Substitutions in a minibinder against a cupin domain

Target: Sugar 3,4-ketoisomerase QdtA cupin domain-containing protein, from Nitrosopumilaceae archaeon
Target sequence: MKPPRVEDLPRRIDLERHVTRSTGDRAPNGHLTVVWRDWDEILDHPPRMVYLTSVDKGGRKGPHLHLRRNSYFLCTGGAVVFVIRTGGGYQEIKLSESDAAMVYVPRNFASAHVNISDGPSQVLALADLAWRPDDNEMENVEFDGYDWGKWAAGAG
Starting binder: GKKKTAKDYINILKSTAEAYVQYYPGKPDLAEKQAKFILSALKKYLGNENFSSYFSKDELAELKKIAKGKDLAEAVKNLLAFLKRR

The structures and outcomes below are all computed by a structural model, not measured; they are plausible, but no experiment has confirmed them.

1. What happens when Tyr23, on the binder's first helix, is changed by the substitution Tyr23 to Met?

Prediction: the design scores below the starting binder, which remains the working design. Tyr23 rests against the target's Leu65, Glu139 and Val141. Met23 is not placed with any confidence, so its contacts can't be read. A likely reason is that a flexible, non-aromatic chain is a poor replacement for the broad ring of Tyr at this patch.

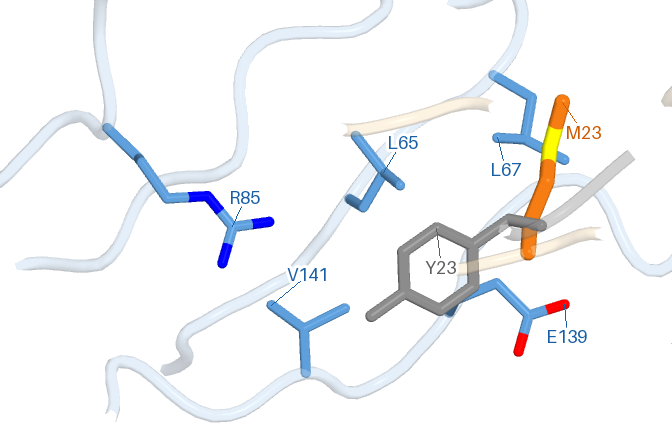
Tyr23 to Met, with the old side chain in gray, the new one in orange, and target residues including Leu65, Glu139 and Val141 in blue. In every panel, a dashed line is a polar contact in that particular model; the text follows the consensus of the predictions, so the two can differ.

2. What do two substitutions do together: Pro28 to Lys in the loop between the helices, and Phe37 to Asp on the second helix?

Prediction: the design comes out ahead, and both substitutions are carried forward. Residue 28 has no steady contact with the target before or after. Phe37 only grazes the target's Arg107, whereas Asp37 forms a salt bridge with it. Pairing a negative side chain with a positive one probably helps, but the two substitutions are not tested apart, so the gain can't be assigned to either.

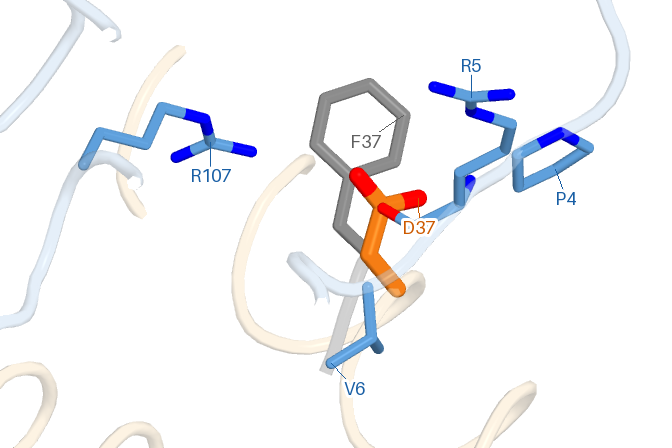
Phe37 to Asp, with the target's Arg107 and nearby Pro4, Arg5 and Val6.

3. How does the working design respond to Lys4 to Leu, in the loop ahead of the first helix?

Prediction: computed binding goes down, and Lys4 stays. Lys4 makes a salt bridge with the target's Asp8. Leu4 gives that up and lies against the target's Val6 instead. Elsewhere, the binder's Tyr9 gains contact with Val6 and its Lys33 with the target's Met1, yet these additions don't make up the difference. The lost charge pairing is the likely cost.

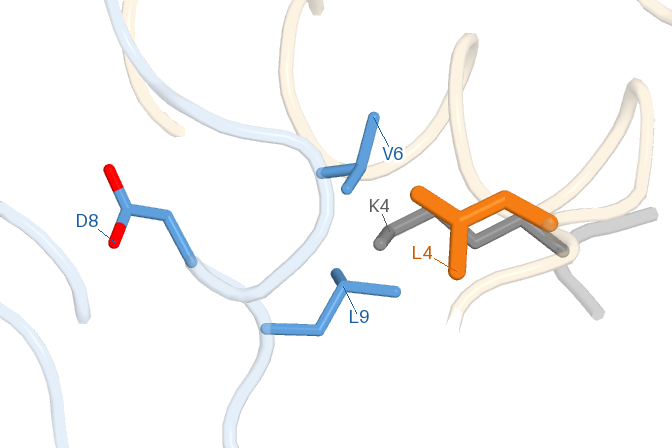
Lys4 to Leu, with the target's Val6, Asp8 and Leu9.

4. What changes with Asn11 to Asp, on the first helix?

Prediction: predicted binding is stronger, and Asp11 joins the working design. The side chain of Asn11 hydrogen-bonds to the backbone of the target's Gly88, and that of Asp11 does the same. The substitution swaps a neutral amide for a negatively charged acid of similar size, but the contacts look alike on both sides and don't explain the gain.

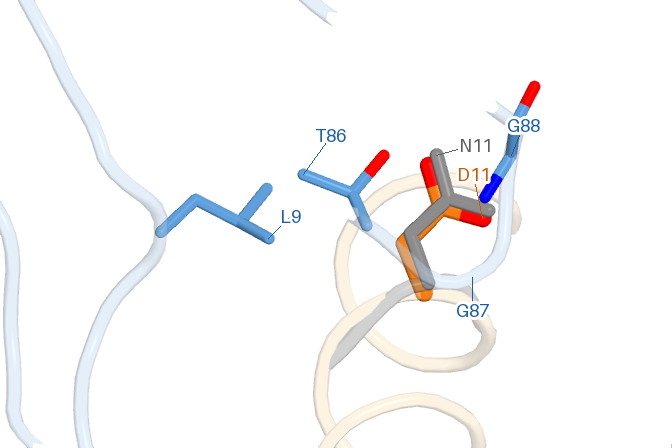
Asn11 to Asp, with the target's Leu9, Thr86, Gly87 and Gly88.

5. What is the effect of Ser15 to Phe on the first helix, combined with Lys44 to Trp on the second?

Prediction: the design falls far behind, and neither substitution is kept. Ser15 touches the target's Thr86 and Phe109, and its side chain hydrogen-bonds to the backbone of Gly87. Phe15 reaches Leu9, Thr86, Gly87 and Phe109 but loses that bond. Trp44 finds new contact with the target's Pro3 and Pro4, where Lys44 has none that is steady, while the binder's Lys14 loses its contact with Gly87. The missing hydrogen bond may contribute, since Phe has no polar group to replace it, but the pair can't be separated.

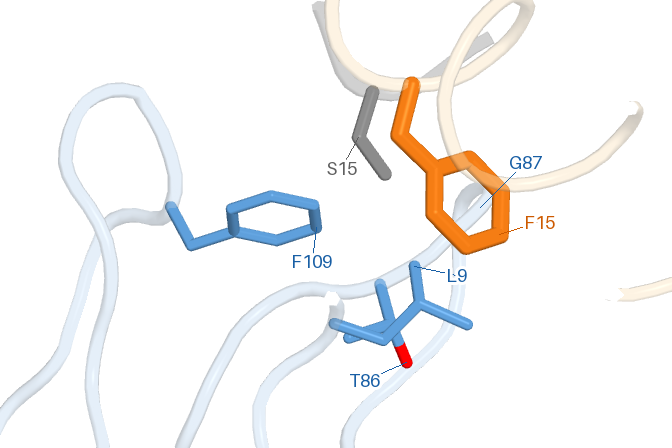
Ser15 to Phe, with the target's Leu9, Thr86, Gly87 and Phe109.

6. What follows from Tyr24 to Asn, in the loop just after the first helix?

Prediction: predicted binding is much weaker, so Tyr24 remains. Its ring lies against the target's Leu67 and Asn108, and its side chain hydrogen-bonds both to the backbone of Leu67 and to Asn108. Asn24 has no reliable placement in the model. It is polar too, but it is smaller and has no ring, which probably leaves much of this surface uncovered.

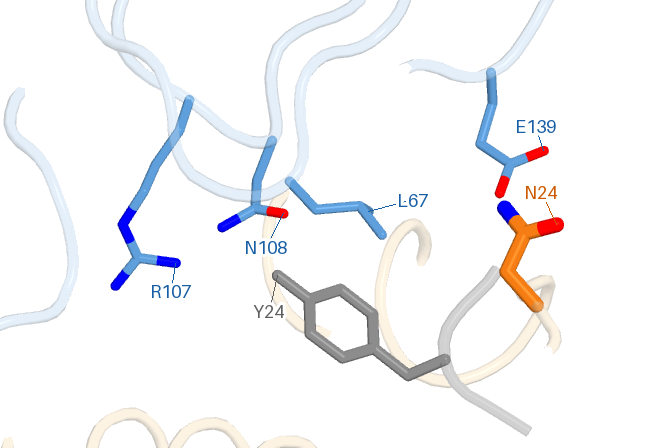
Tyr24 to Asn, laid onto the earlier design's pose, with the target's Leu67, Arg107, Asn108 and Glu139.

7. Does the second helix accept Leu30 to Val, a trim of one hydrophobic side chain to a shorter one?

Prediction: the design scores below the working design, which keeps Leu30. Leu30 sits against the target's Leu67 and Arg68. Val30 holds no steady contact with the target. Both side chains are hydrophobic, so the likely problem is reach: Val is one carbon smaller.

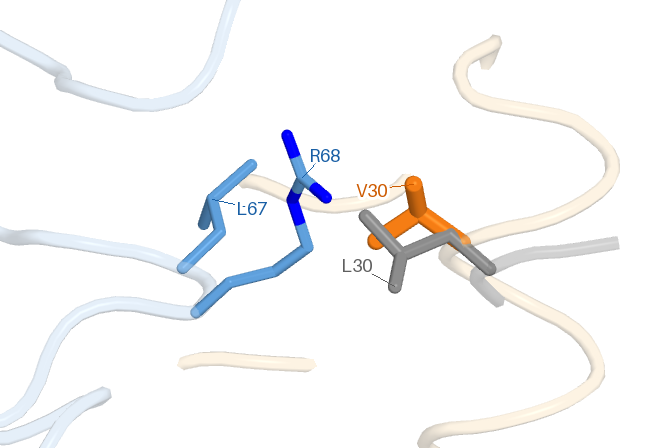
Leu30 to Val, with the target's Leu67 and Arg68.

8. What does Lys14 to Trp do, on the first helix?

Prediction: computed binding goes up by a large margin, and Trp14 is carried forward. Lys14 touches the target's Gly87 and hydrogen-bonds to its backbone. Trp14 gives up that bond but lies across both Gly87 and Gly88. Nearby, the binder's Asp11 gains contact with the target's Thr86 and Gly87, and the binder's Glu18 forms a salt bridge with Arg85. A plausible reason is that glycines, having no side chains, leave room for a large aromatic surface to settle on them.

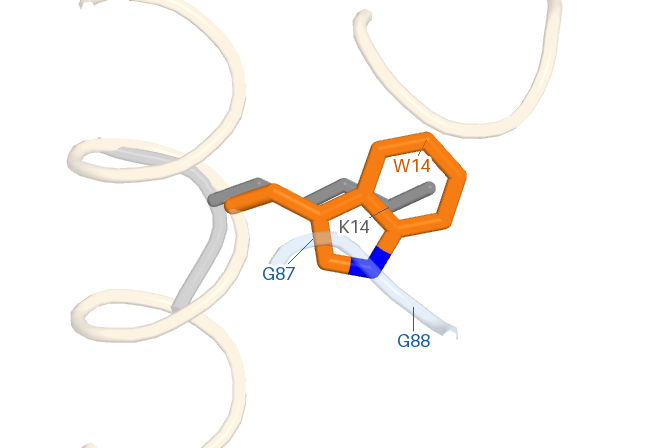
Lys14 to Trp, with the target's Gly87 and Gly88.

9. Position 23 comes up again: what does Tyr23 to Phe do, keeping the ring but removing the hydroxyl?

Prediction: the design comes out level with the working design, and Tyr23 is retained. Phe23 meets the same target residues as Tyr23, namely Leu65, Glu139 and Val141. The one loss is at the binder's Ala19, which no longer touches Leu65. The inference is that the ring matters here more than the hydroxyl, which also fits the weaker result for Met.

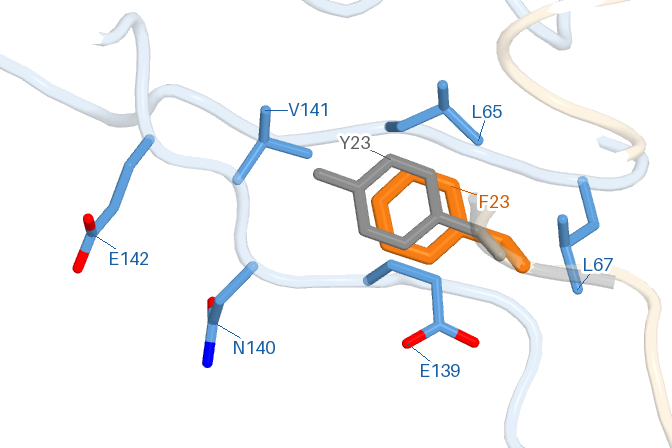
Tyr23 to Phe, with target residues including Leu65, Glu139 and Val141.

10. What happens with Ile12 to Leu on the first helix and Gln34 to Met on the second, made together?

Prediction: there is next to no difference, and the working design stands. Ile12 contacts the target's Glu7 and Leu9; Leu12 shifts to Val6, Leu9 and Phe109. Gln34 hydrogen-bonds to Arg107, whereas Met34 lies against Asn108. The binder's Ala19 loses contact with Leu65, and its Lys44 with Glu7. Ile and Leu are close in size and greasiness, so an even result at position 12 would be unsurprising, though opposing effects from the two substitutions could also cancel.

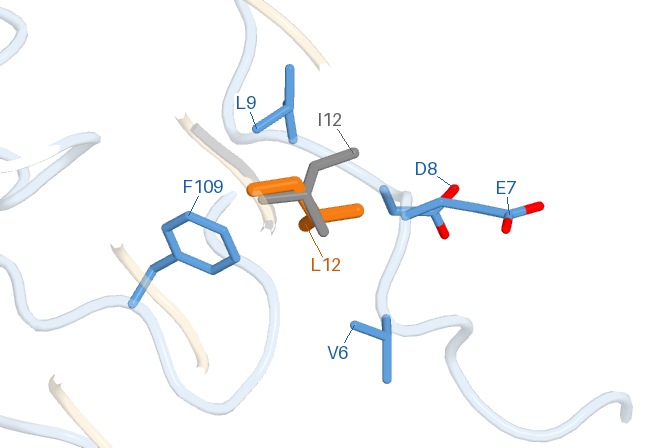
Ile12 to Leu, with the target's Val6, Glu7, Asp8, Leu9 and Phe109.

11. How does Asp37 to Glu fare, on the second helix, where the acid gains one more carbon?

Prediction: the two score about the same, and Asp37 stays. Asp37 and Glu37 each form a salt bridge with the target's Arg107. The likely reading is that the negative charge is preserved and the extra length is tolerated.

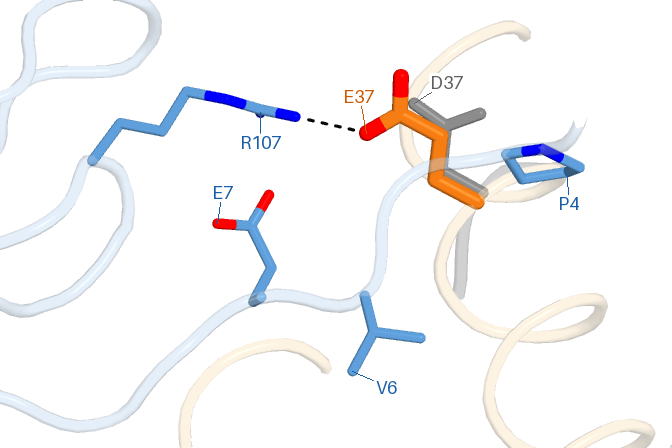
Asp37 to Glu, with the target's Pro4, Val6, Glu7 and Arg107.

12. And what if that charge is removed altogether, with Asp37 to Tyr?

Prediction: again the design is on a par with the working design, which is left unchanged. Tyr37 loses the salt bridge with Arg107 but lies along the target's Pro4, Arg5, Val6 and Glu7, and its side chain hydrogen-bonds to the backbone of Arg5, Val6 and Glu7. The binder's Ile12 gains contact with the target's Asp8, while its Lys44 and Tyr45 lose contact with Glu7. These gains and losses probably balance out.

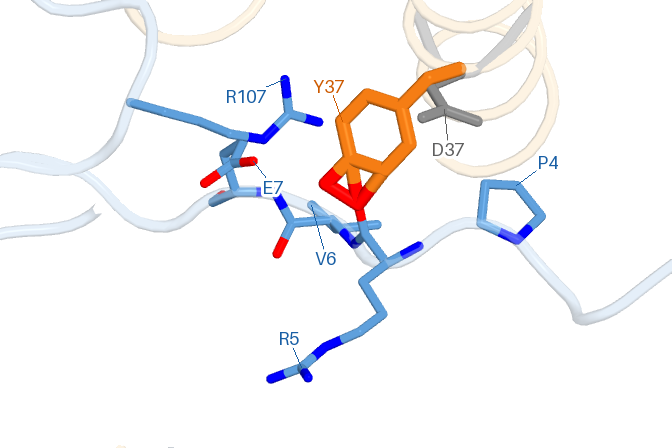
Asp37 to Tyr, with the target's Pro4, Arg5, Val6, Glu7 and Arg107.

13. What do Lys4 to Leu and Ser15 to Asn do as a pair?

Prediction: predicted binding is far weaker, and both original residues stay. In the working design Lys4 now makes only slight contact with the target's Glu7, and Leu4 makes only slight contact with Leu9. Ser15 hydrogen-bonds to the backbone of Gly87 and touches Phe109. Asn15 keeps both and adds a hydrogen bond to the backbone of Arg85 and contact with Thr86, while the binder's Asp11 loses its contact with Gly87. On contacts alone, Asn15 looks well connected, so they don't account for so large a drop, and the pair leaves its source open.

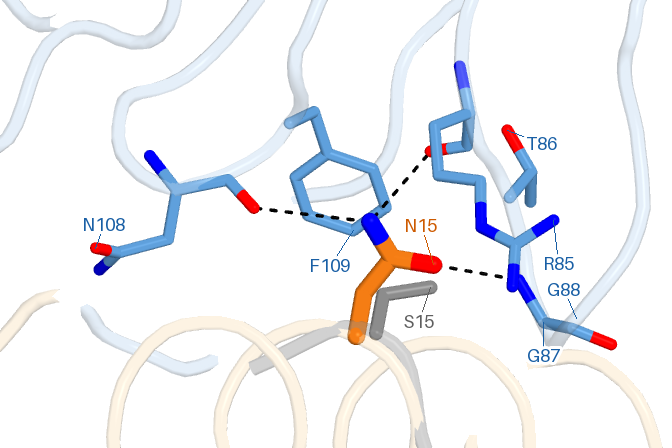
Ser15 to Asn, with target residues including Arg85, Thr86, Gly87 and Phe109.

14. What is the result of Ile12 to Ala on the first helix together with Tyr24 to Phe in the loop?

Prediction: the design comes out far behind, and neither substitution is adopted. Ile12 lies against the target's Glu7 and Leu9; Ala12 has only faint contact with Glu7, Leu9 and Phe109. Phe24 still covers Leu67 and Asn108 but loses the hydrogen bonds Tyr24 makes to the backbone of Leu67 and to Asn108. The binder's Gln34 gains a hydrogen bond to Asn108, and its Lys44 loses contact with Glu7. Lost hydrophobic bulk and lost hydrogen bonds may both contribute, in proportions that can't be told.

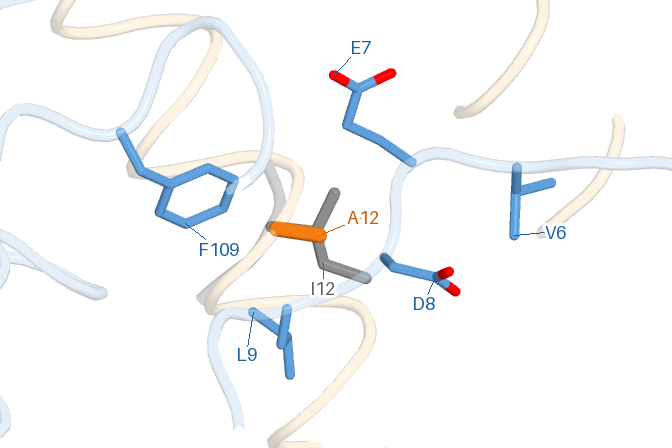
Ile12 to Ala, with the target's Val6, Glu7, Asp8, Leu9 and Phe109.

15. What does Leu30 to Asn do, putting a polar side chain on the second helix where Leu meets the target?

Prediction: the design scores below the working design, and Leu30 stays. Its contacts with the target's Leu67 and Arg68 disappear, and Asn30 makes no steady ones. Asn is similar in size to Leu but polar, so the likely loss is hydrophobic cover.

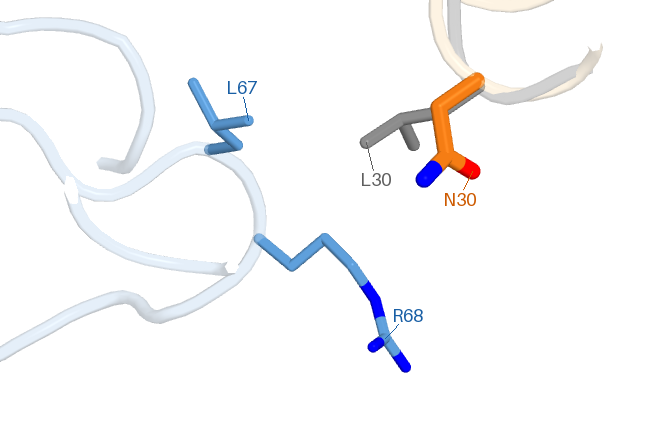
Leu30 to Asn, with the target's Leu67 and Arg68.

Which design leads overall? It is the one carrying Asn11 to Asp, Lys14 to Trp, Pro28 to Lys and Phe37 to Asp, and it scores far above the starting binder in the prediction.

Final binder: GKKKTAKDYIDILWSTAEAYVQYYPGKKDLAEKQAKDILSALKKYLGNENFSSYFSKDELAELKKIAKGKDLAEAVKNLLAFLKRR

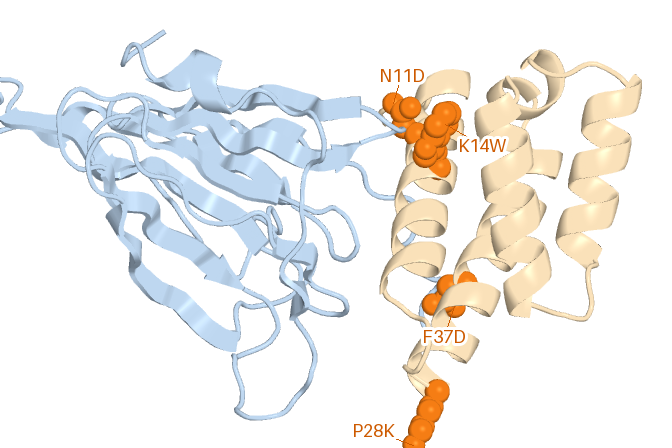
The whole final complex, with the target in pale blue, the binder in pale orange, and the side chains that differ from the start as orange spheres.

What does this target want from a binder? The predictions favor a first helix that lays a large aromatic side chain, Trp14, over the target's Gly87 and Gly88, with an acid at position 11 beside it. They favor an aromatic ring at position 23 against Leu65, Glu139 and Val141; Tyr and Phe serve equally, and Met does not. At position 24, Tyr offers both a ring and hydrogen bonds to Leu67 and Asn108. Asn is much weaker there, and Phe fares badly only in company with Ala12, so the value of the hydroxyl is not settled. Position 30 calls for Leu, since both a shorter hydrophobic chain and a polar one lose touch with Leu67 and Arg68.

Other positions call for more caution. Position 12 seems to suit a bulky aliphatic side chain, and Ser looks best kept at 15, but every substitution at these two sites is tested alongside another. Lys4 is better kept than replaced by Leu. Position 37 is forgiving: Asp, Glu and Tyr come out level, by way of different contacts. What to avoid, then, is shrinking or removing the side chains that cover Leu65 and Leu67, and assuming that more contacts mean stronger predicted binding, because Phe15 with Trp44 gains several and still falls far behind.